# Fitting a nanobody to a pyridoxamine 5'-phosphate oxidase domain

A site that mixes hydrophobic patches with charged and polar groups poses a chemical problem: a binder must cover the greasy surface while compensating any polar group it takes out of water. The target here, a pyridoxamine 5'-phosphate oxidase N-terminal domain-containing protein from Actinomycetes, presented such a mixture across its strands, helices and loops.

Target sequence: MADDTYDPRTLIADSSLGILATIRANGLPQLSPVTTVYDRDADTVLVSMTAGRAKTVNLRRDPRAAVEFTSADGYTWATAEGAVTLTGPGTEPDGPEVDALVEYYRRGAGEHPDWDEYRSVMVSDRRVLMTLHIERVYGEKLR

Starting nanobody (VHH, 113 residues): QVQLQESGGGLVQAGGSLRLSCAASGNVLEYTSTGWYRQAPGKEREFVAAIFMFGITVYADSVKGRFTISRDNAKNTVYLQMNSLKPEDTAVYYCASDGAYYWGQGTQVTVSS

Predicted structure:
């Protein structure tokens, strides 16, 4: 019999699309797809979002969150839970808030062909970096 | 504020192809999700396809293998290549951005038998 020691962080590291669950003011979950970057050294999940969207508003009120990942064939899944910190939106293209969004992009997609344009858009679009500090991970590999 | 403009709709015979375009005001589509939705007369709006920041694509089962979503970041434009069109693909096609927060005005696609 094969060893069943599945590490859910493997799927998290191999994924760049997850479902973020945030907590609405009425206590119901709000779910949305998000583009993720996993930082293995920090054990965090990074997500870029805009300041005025529902998920961002929810996280400012209640930093508890989870991100779920499911493999393309549906037989492997993982959930990361923890507390979120939000960085930004920054007002300076060369400021530390935008620097954090640069690193998110670099880790997820590599070098941007025009970093000056990227930085300007992060400011004008009021982009915020979500950092999920993982406190618990669970999941299952069925096949 | 993001404004979206669809184009490329029209009349096509079954089995034919069309390419829809969604151009955005401002340089924003690279940094968010963009999707195509459609609504036939008397039916609810339904999801067709989406593309995410790092290029991941998702499709409704009814269009997998026939439709391809893509993005040209330099043109700030998202495309929907529609092949092997069927009469049931007839609908108004809408582009939506940022998790369906911003919507275009729609472009009509009519597939004749």
């Amino acid at each position: 019999m094969a060893d069943d020691t599945y590490d859910p962080r493997t799927l998290i590291a191999d994924s760049s699309l997850g479902i973020l669950a945030t907590i609405r003011a009425n206590g119901l979950p709000q779910l949305s797809p998000v583009t993720t970057v996993y930082d293995r050294d920090a054990d965090t999940v990074l997500v870029s979002m805009t300041a005025g969207r529902a998920k961002t508003v929810n996280l400012r009120r209640d930093p508890r969150a989870a991100v779920e990942f499911t493999s393309a064939d549906g037989y492997t899944w993982a959930t990361a839970e923890g507390a979120v910190t939000l960085t930004g939106p920054g007002t300076e293209p060369d400021g530390p808030e935008v620097d954090a969004l640069v690193e998110y992009y670099r880790r997820g997609a590599g070098e941007h062909p025009d970093w000056d344009e990227y930085r300007s858009v992060m400011v004008s679009d009021r982009r915020v970096l979500m950092t999920l500090h993982i406190e618990r991970v669970y999941g299952e590999k069925l096949r | 504020q993001v404004q979206l403009q669809e184009s490329g709709g029209g009349l096509v015979q079954a089995g034919g192809s069309l390419r829809l375009s969604c151009a955005a005001s401002g340089n924003v589509l690279e940094y968010t999700s963009t999707g195509w939705y459609r609504q036939a007369p008397g039916k609810e709006r339904e999801f067709v396809a989406a593309i995410f920041m790092f290029g991941i694509t998702v499709y409704a089962d009814s269009v997998k293998g026939r439709f391809t979503i893509s993005r040209d970041n330099a043109k700030n434009t998202v495309y929907l290549q529609m092949n092997s069109l069927k009469p049931e693909d007839t609908a108004v096609y809408y582009c939506a951005s940022d998790g369906a927060y911003y919507w275009g005005q729609g472009t009509q696609v009519t597939v004749s038998s």

All structures and binding outcomes were computed rather than measured. Numbering ran sequentially along each chain, without an antibody scheme. Each candidate carried one change to the nanobody and was compared with the parent sequence, meaning the best design up to that point.

In the starting model, CDR1 lay against a target helix and the nearby H112, CDR2 covered strand and helix residues around target T35, and CDR3 met target R53.

## F to L at position 54

Binder F54, in CDR2, rested against the target's strand residues T35 and V37 and helix residues Y104, G108 and A109. Leucine was predicted to weaken binding greatly. No reliable bound arrangement emerged, so its contacts could not be read, but a smaller hydrophobic group may have been unable to span strand and helix.

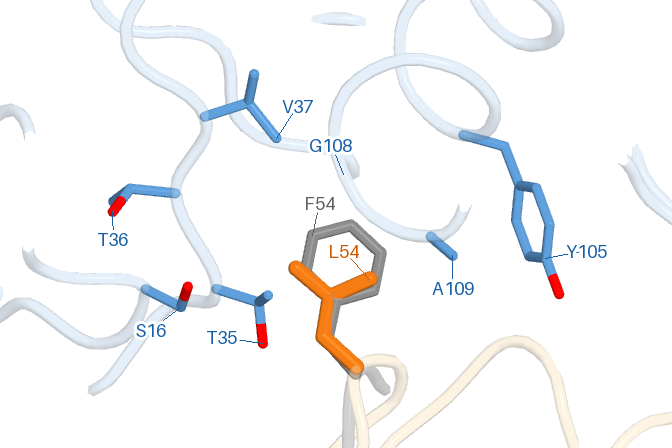
F to L at position 54 near target T35, V37, G108 and A109, with the old side chain gray, the new one orange and target residues blue. These views use one predicted model apiece and draw its polar contacts as dashes; the text follows the consensus of the predictions, so the two can differ.

## M to E at position 53

The neighbouring binder residue, M53, lay against target T35 and Y104. Glutamate was predicted to strengthen binding, and E53 entered the parent sequence. It preserved both contacts and added a hydrogen bond to target Y104. Its methylene groups probably stood in for those of methionine while delivering a strong, charged acceptor to the tyrosine.

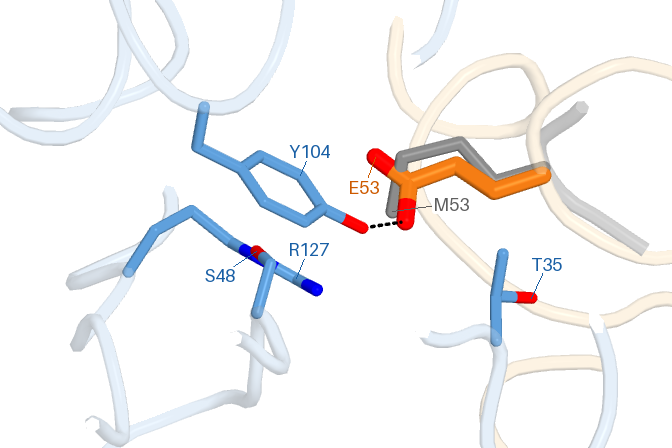
M to E at position 53, with target T35, S48, Y104 and R127.

## Y to T at position 31

In CDR1, binder Y31 nestled against target Y118, V121 and M122, hydrogen-bonded to H112 and made a backbone hydrogen bond with R127. Predicted binding weakened sharply with threonine, and the complex could not be modelled with confidence. Threonine also has a hydroxyl, but presumably lacked the reach and broad surface of the ring.

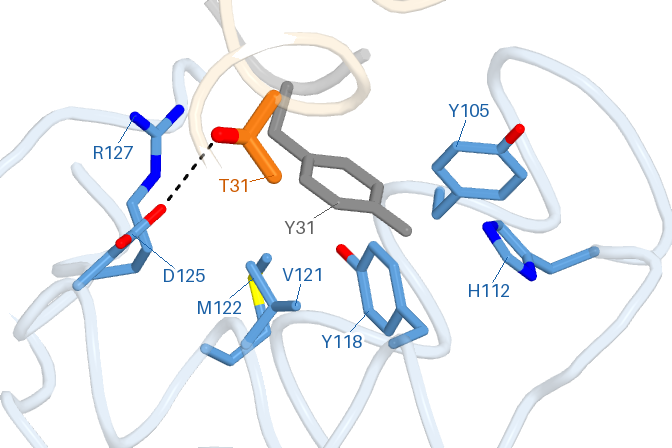
Y to T at position 31, with target H112, Y118, V121, M122 and R127.

## E to I at position 53

Binder E53 touched target T35 and Y104 and hydrogen-bonded to the latter. The isoleucine candidate was predicted to bind far more weakly. It retained only the T35 contact, although binder Y31 gained packing against target H112. A branched hydrocarbon cannot form a side-chain hydrogen bond, and losing hold of target Y104 was the likely cost.

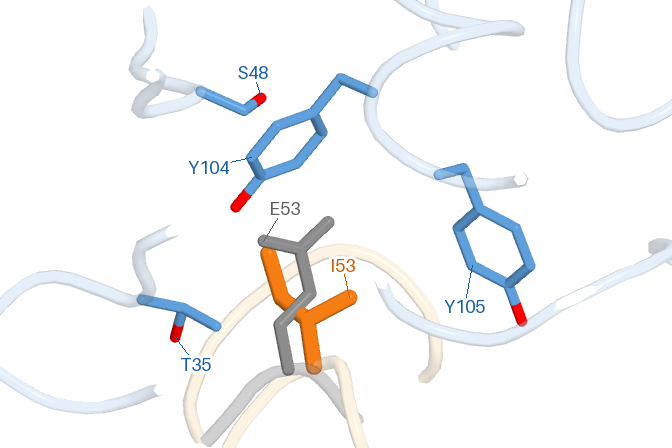
E to I at position 53, with target T35, S48, Y104 and Y105.

## V to T at position 28

Binder V28, in CDR1, only grazed target D125. Threonine was predicted to strengthen binding greatly, so T28 joined E53 in the parent sequence.

The new residue settled against target V121 and formed both side-chain and backbone hydrogen bonds with D125. Threonine is shaped like valine but replaces a methyl with a hydroxyl, which probably gave the carboxylate a well-placed donor. The gain came despite the loss of hydrogen bonds from binder N27 to target E117 and from binder E30 to target H112.

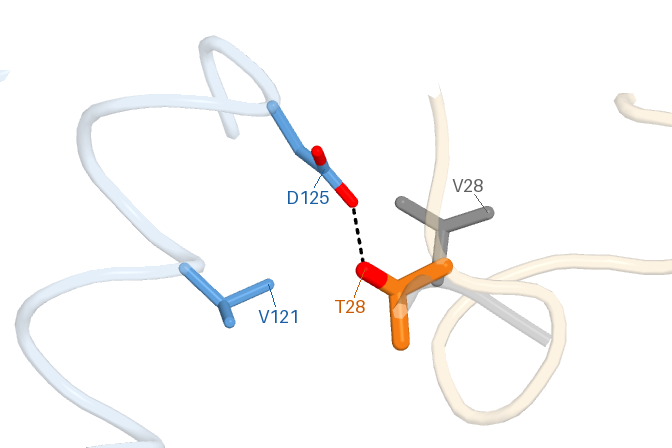
V to T at position 28, with target V121 and D125.

## T to D at position 28

This change put aspartate in place of binder T28, which lay against target V121 and hydrogen-bonded to D125. It was predicted to weaken binding. Aspartate touched both residues and kept the backbone hydrogen bond, but lost the side-chain one and brought a negative charge close to target D125. An attraction had probably become a repulsion.

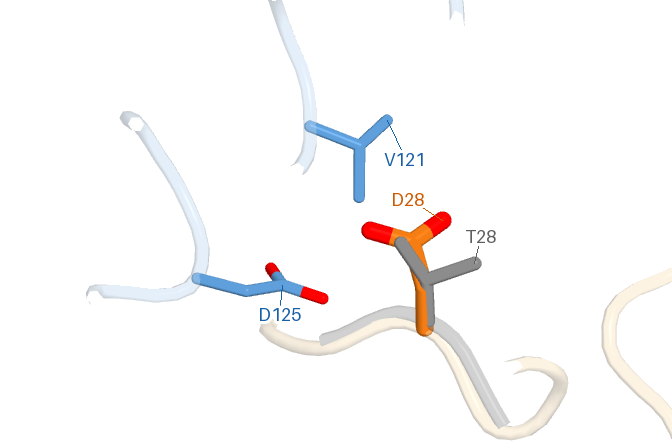
T to D at position 28, with target V121 and D125.

## T to I at position 28

Isoleucine was also tried in place of binder T28, the partner of target V121 and D125. Much weaker binding was predicted. I28 merely brushed D125, with no hydrogen bond. Binder N27 and E30 regained their bonds to target E117 and H112, and N27 now touched target V121, but these contacts apparently could not substitute for a donor facing D125.

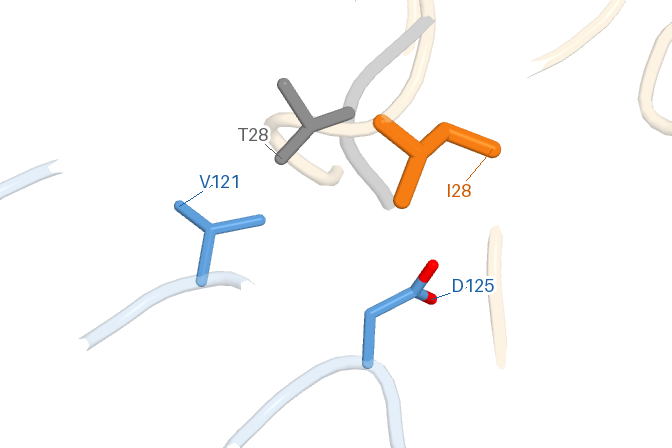
T to I at position 28, with target V121 and D125.

## E to N at position 53

Asparagine offered a shorter, neutral alternative to binder E53, which contacted target T35 and hydrogen-bonded to Y104. The change weakened predicted binding. N53 hydrogen-bonded to both target residues and still lay against T35, but no longer packed against Y104. Hydrogen bonding alone therefore seemed insufficient, and glutamate's length, its charge or both probably mattered.

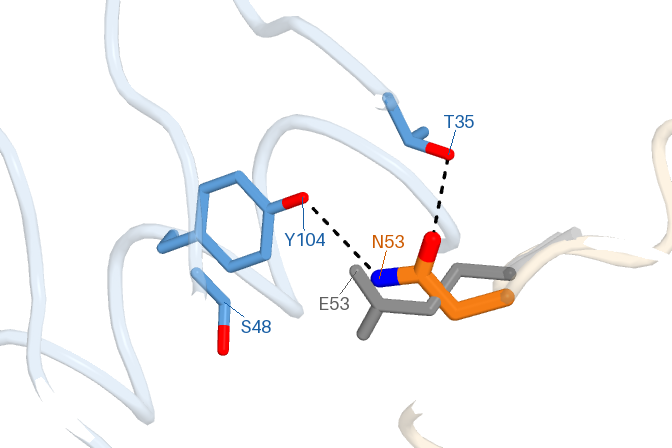
E to N at position 53, with target T35, S48 and Y104.

## Y to K at position 31

Binder Y31 linked target H112 and R127 with the helical patch of Y118, V121 and M122. Lysine was predicted to weaken binding severely, and no trustworthy pose was obtained. Although long, a flexible cation was probably a poor replacement for a rigid ring on this largely hydrophobic patch.

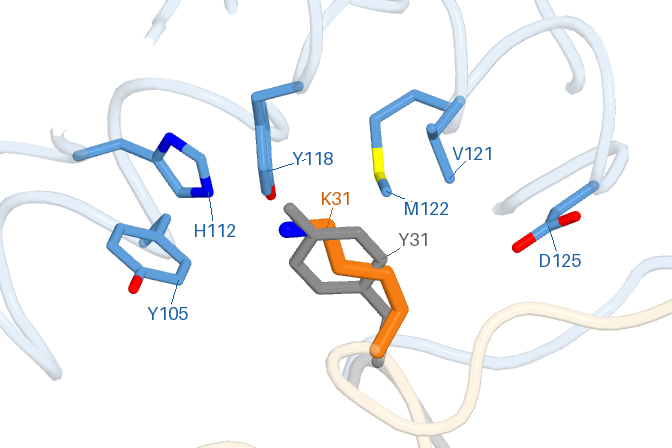
Y to K at position 31, with target H112, Y118, V121 and M122.

## D to Y at position 98

In CDR3, binder D98 lay against target R53, formed a salt bridge with it and hydrogen-bonded to target T50. With tyrosine, computed binding became far weaker. Y98 made only a backbone hydrogen bond with R53, and binder Y102 lost its own bond to that arginine. A compact anion likely suited this spot because it could serve both the cation and the threonine.

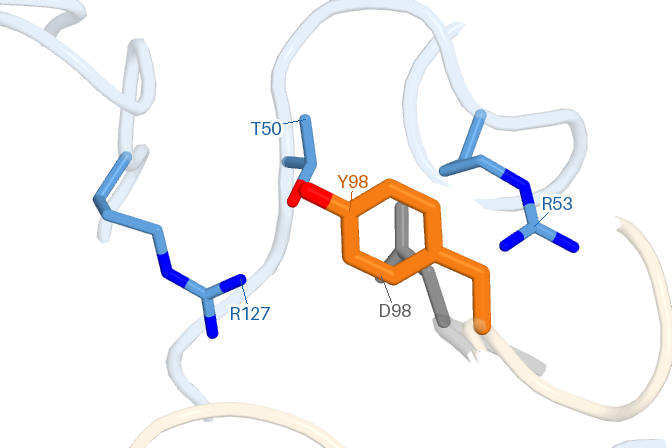
D to Y at position 98, with target T50, R53 and R127.

## F to W at position 52

Binder F52, in CDR2, covered the target's strand residues L17 and P33. Enlarging it to tryptophan was predicted to weaken binding. The new ring touched the same residues, so the contacts did not explain the result, though the bulkier indole may have fitted less comfortably.

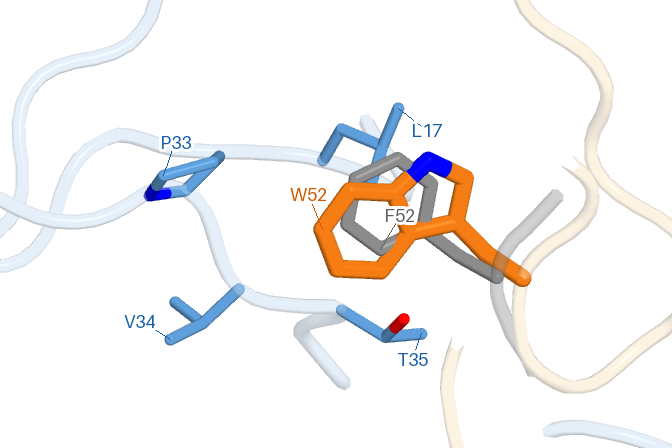
F to W at position 52, with target L17, P33, V34 and T35.

## Y to R at position 101

Binder Y101, in CDR3, leaned on target R53. The prediction for arginine was weaker binding. R101 contacted target G52 instead, and binder Y102 lost both its packing and its hydrogen bond with R53, although binder D98 gained a backbone bond there. Aromatic rings pair well with arginine, whereas another positive charge probably disturbed this cluster.

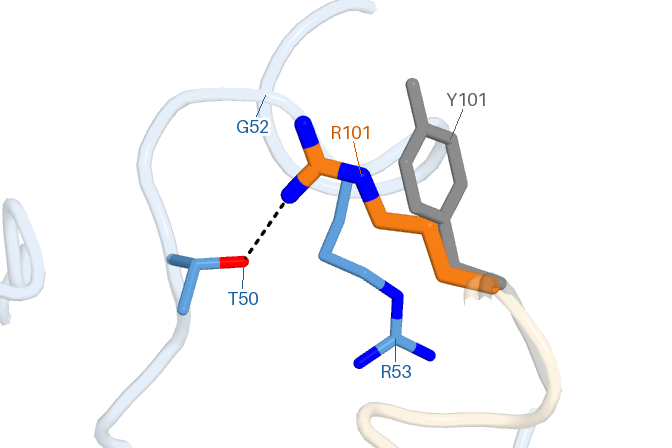
Y to R at position 101, with target T50, G52 and R53.

## F to I at position 52

Here isoleucine replaced the ring of binder F52 over target L17 and P33. A large weakening of binding was predicted. I52 scarcely reached target L17 and T35 and no longer met P33. Together with the tryptophan result, this suggested that the patch selected for size and shape as well as hydrophobicity.

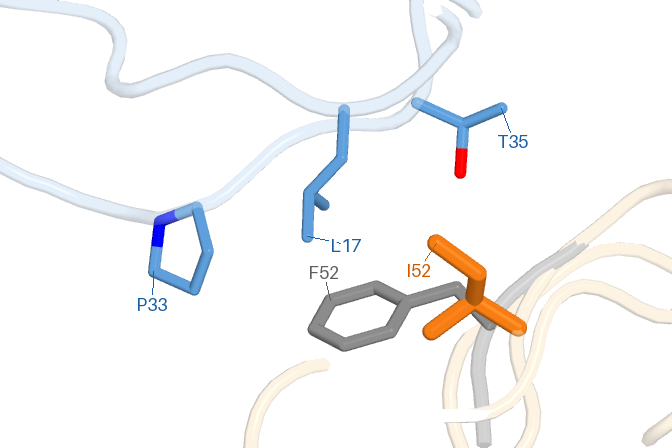
F to I at position 52, with target L17, P33 and T35.

## Y to F at position 102

Binder Y102, in CDR3, both rested on target R53 and hydrogen-bonded to it. Removing its hydroxyl left predicted binding essentially unchanged, and the parent sequence kept tyrosine. F102 lost the hydrogen bond but maintained the ring contact. That bond seemingly contributed little, perhaps because water could satisfy the arginine equally well.

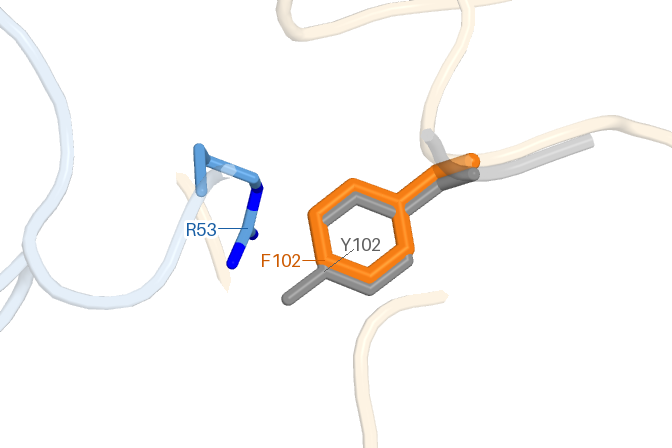
Y to F at position 102, with target R53.

## F to L at position 54, alongside T28 and E53

Leucine was tried again in the current parent sequence, where binder F54 contacted target Y105 as well as T35, V37, Y104, G108 and A109. It was predicted to weaken binding greatly here too. L54 kept T35, Y105 and G108 but lost V37, Y104 and A109. A new backbone hydrogen bond between binder E53 and target T35 apparently could not offset the poorer filling.

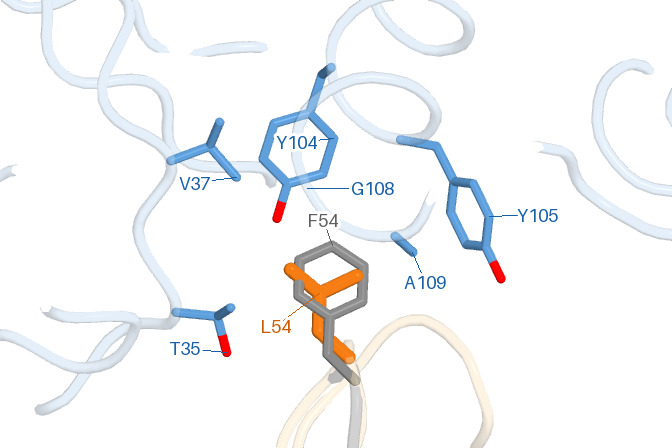
F to L at position 54, with target T35, V37, Y104, Y105, G108 and A109.

## F to V at position 54

Valine put a still smaller group where binder F54 bridged the target's strand and helix. Modelled binding was far weaker than that of the parent sequence. Only the contact with target T35 survived, supporting the inference that the full ring was needed to span both surfaces.

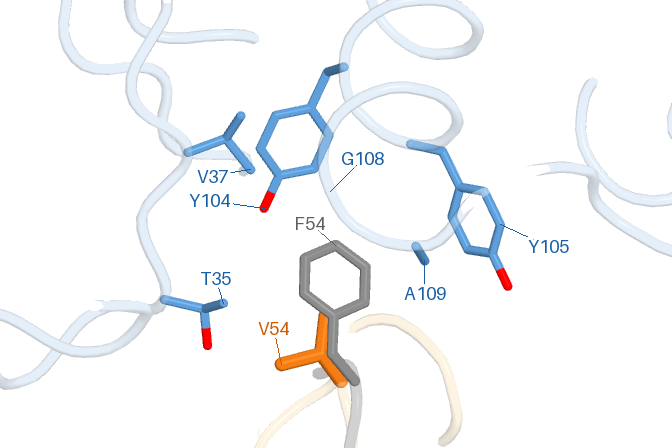
F to V at position 54, with target T35, V37, Y104, Y105, G108 and A109.

## Y to D at position 31

This candidate replaced binder Y31, with its packing on target Y118, V121 and M122 and its bonds to H112 and R127, by aspartate. Binding was predicted to weaken drastically, and the nanobody could not be placed reliably. As with threonine and lysine, loss of the ring was a plausible cause, perhaps compounded by charge beside a hydrophobic surface.

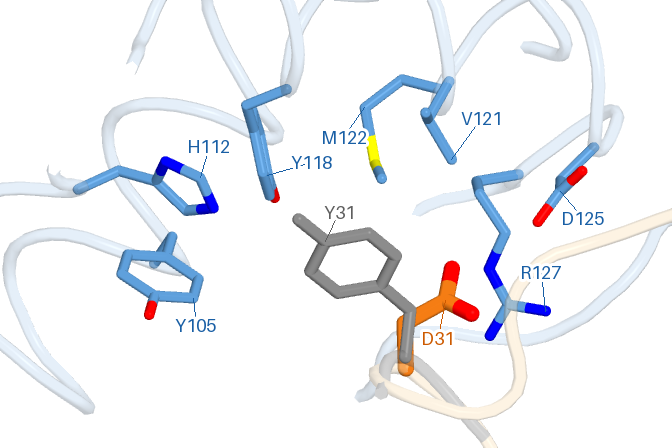
Y to D at position 31, laid onto the parent sequence's pose, with target H112, Y118, V121, M122 and R127.

## The resulting design

The best design combined M to E at position 53 with V to T at position 28, and was predicted to bind far more strongly than the starting nanobody, with a confidently modelled interface.

Final sequence: QVQLQESGGGLVQAGGSLRLSCAASGNTLEYTSTGWYRQAPGKEREFVAAIFEFGITVYADSVKGRFTISRDNAKNTVYLQMNSLKPEDTAVYYCASDGAYYWGQGTQVTVSS

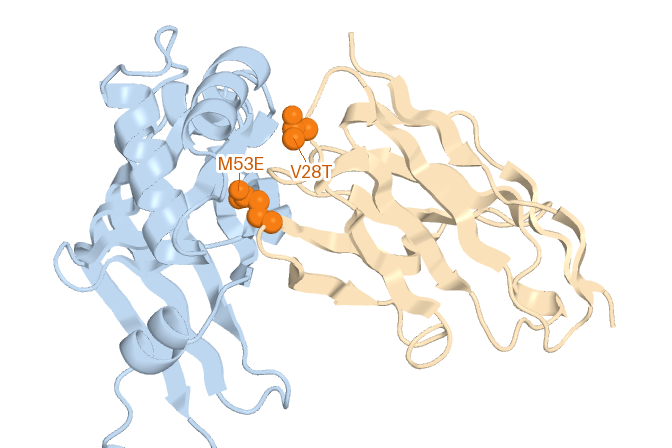
The whole final complex, with the target pale blue, the binder pale orange and the changed binder side chains T28 and E53 as orange spheres.

## What this target wanted from a binder

The predictions favored aromatic anchors in CDR1 and CDR2: binder Y31 against target Y118, V121 and M122, binder F52 over target L17 and P33, and binder F54 between the target's T35 strand and Y104 helix. Binder I56 also contacted target S16 and L17, but was never varied.

Around these anchors, they favored closely matched polar groups: a small hydroxyl donor at position 28 for target D125, a long carboxylate at 53 for target Y104, and a compact acid at 98 for target R53 and T50. Rings at binder positions 101 and 102 accompanied that salt bridge, and the hydroxyl at 102 appeared dispensable.

The predictions argued against non-aromatic replacements at binder positions 31, 52 and 54, a larger ring at 52, hydrocarbon side chains at 28 and 53, a short amide at 53, and a bulky neutral residue at 98. They also disfavored placing like charges beside target D125 or R53.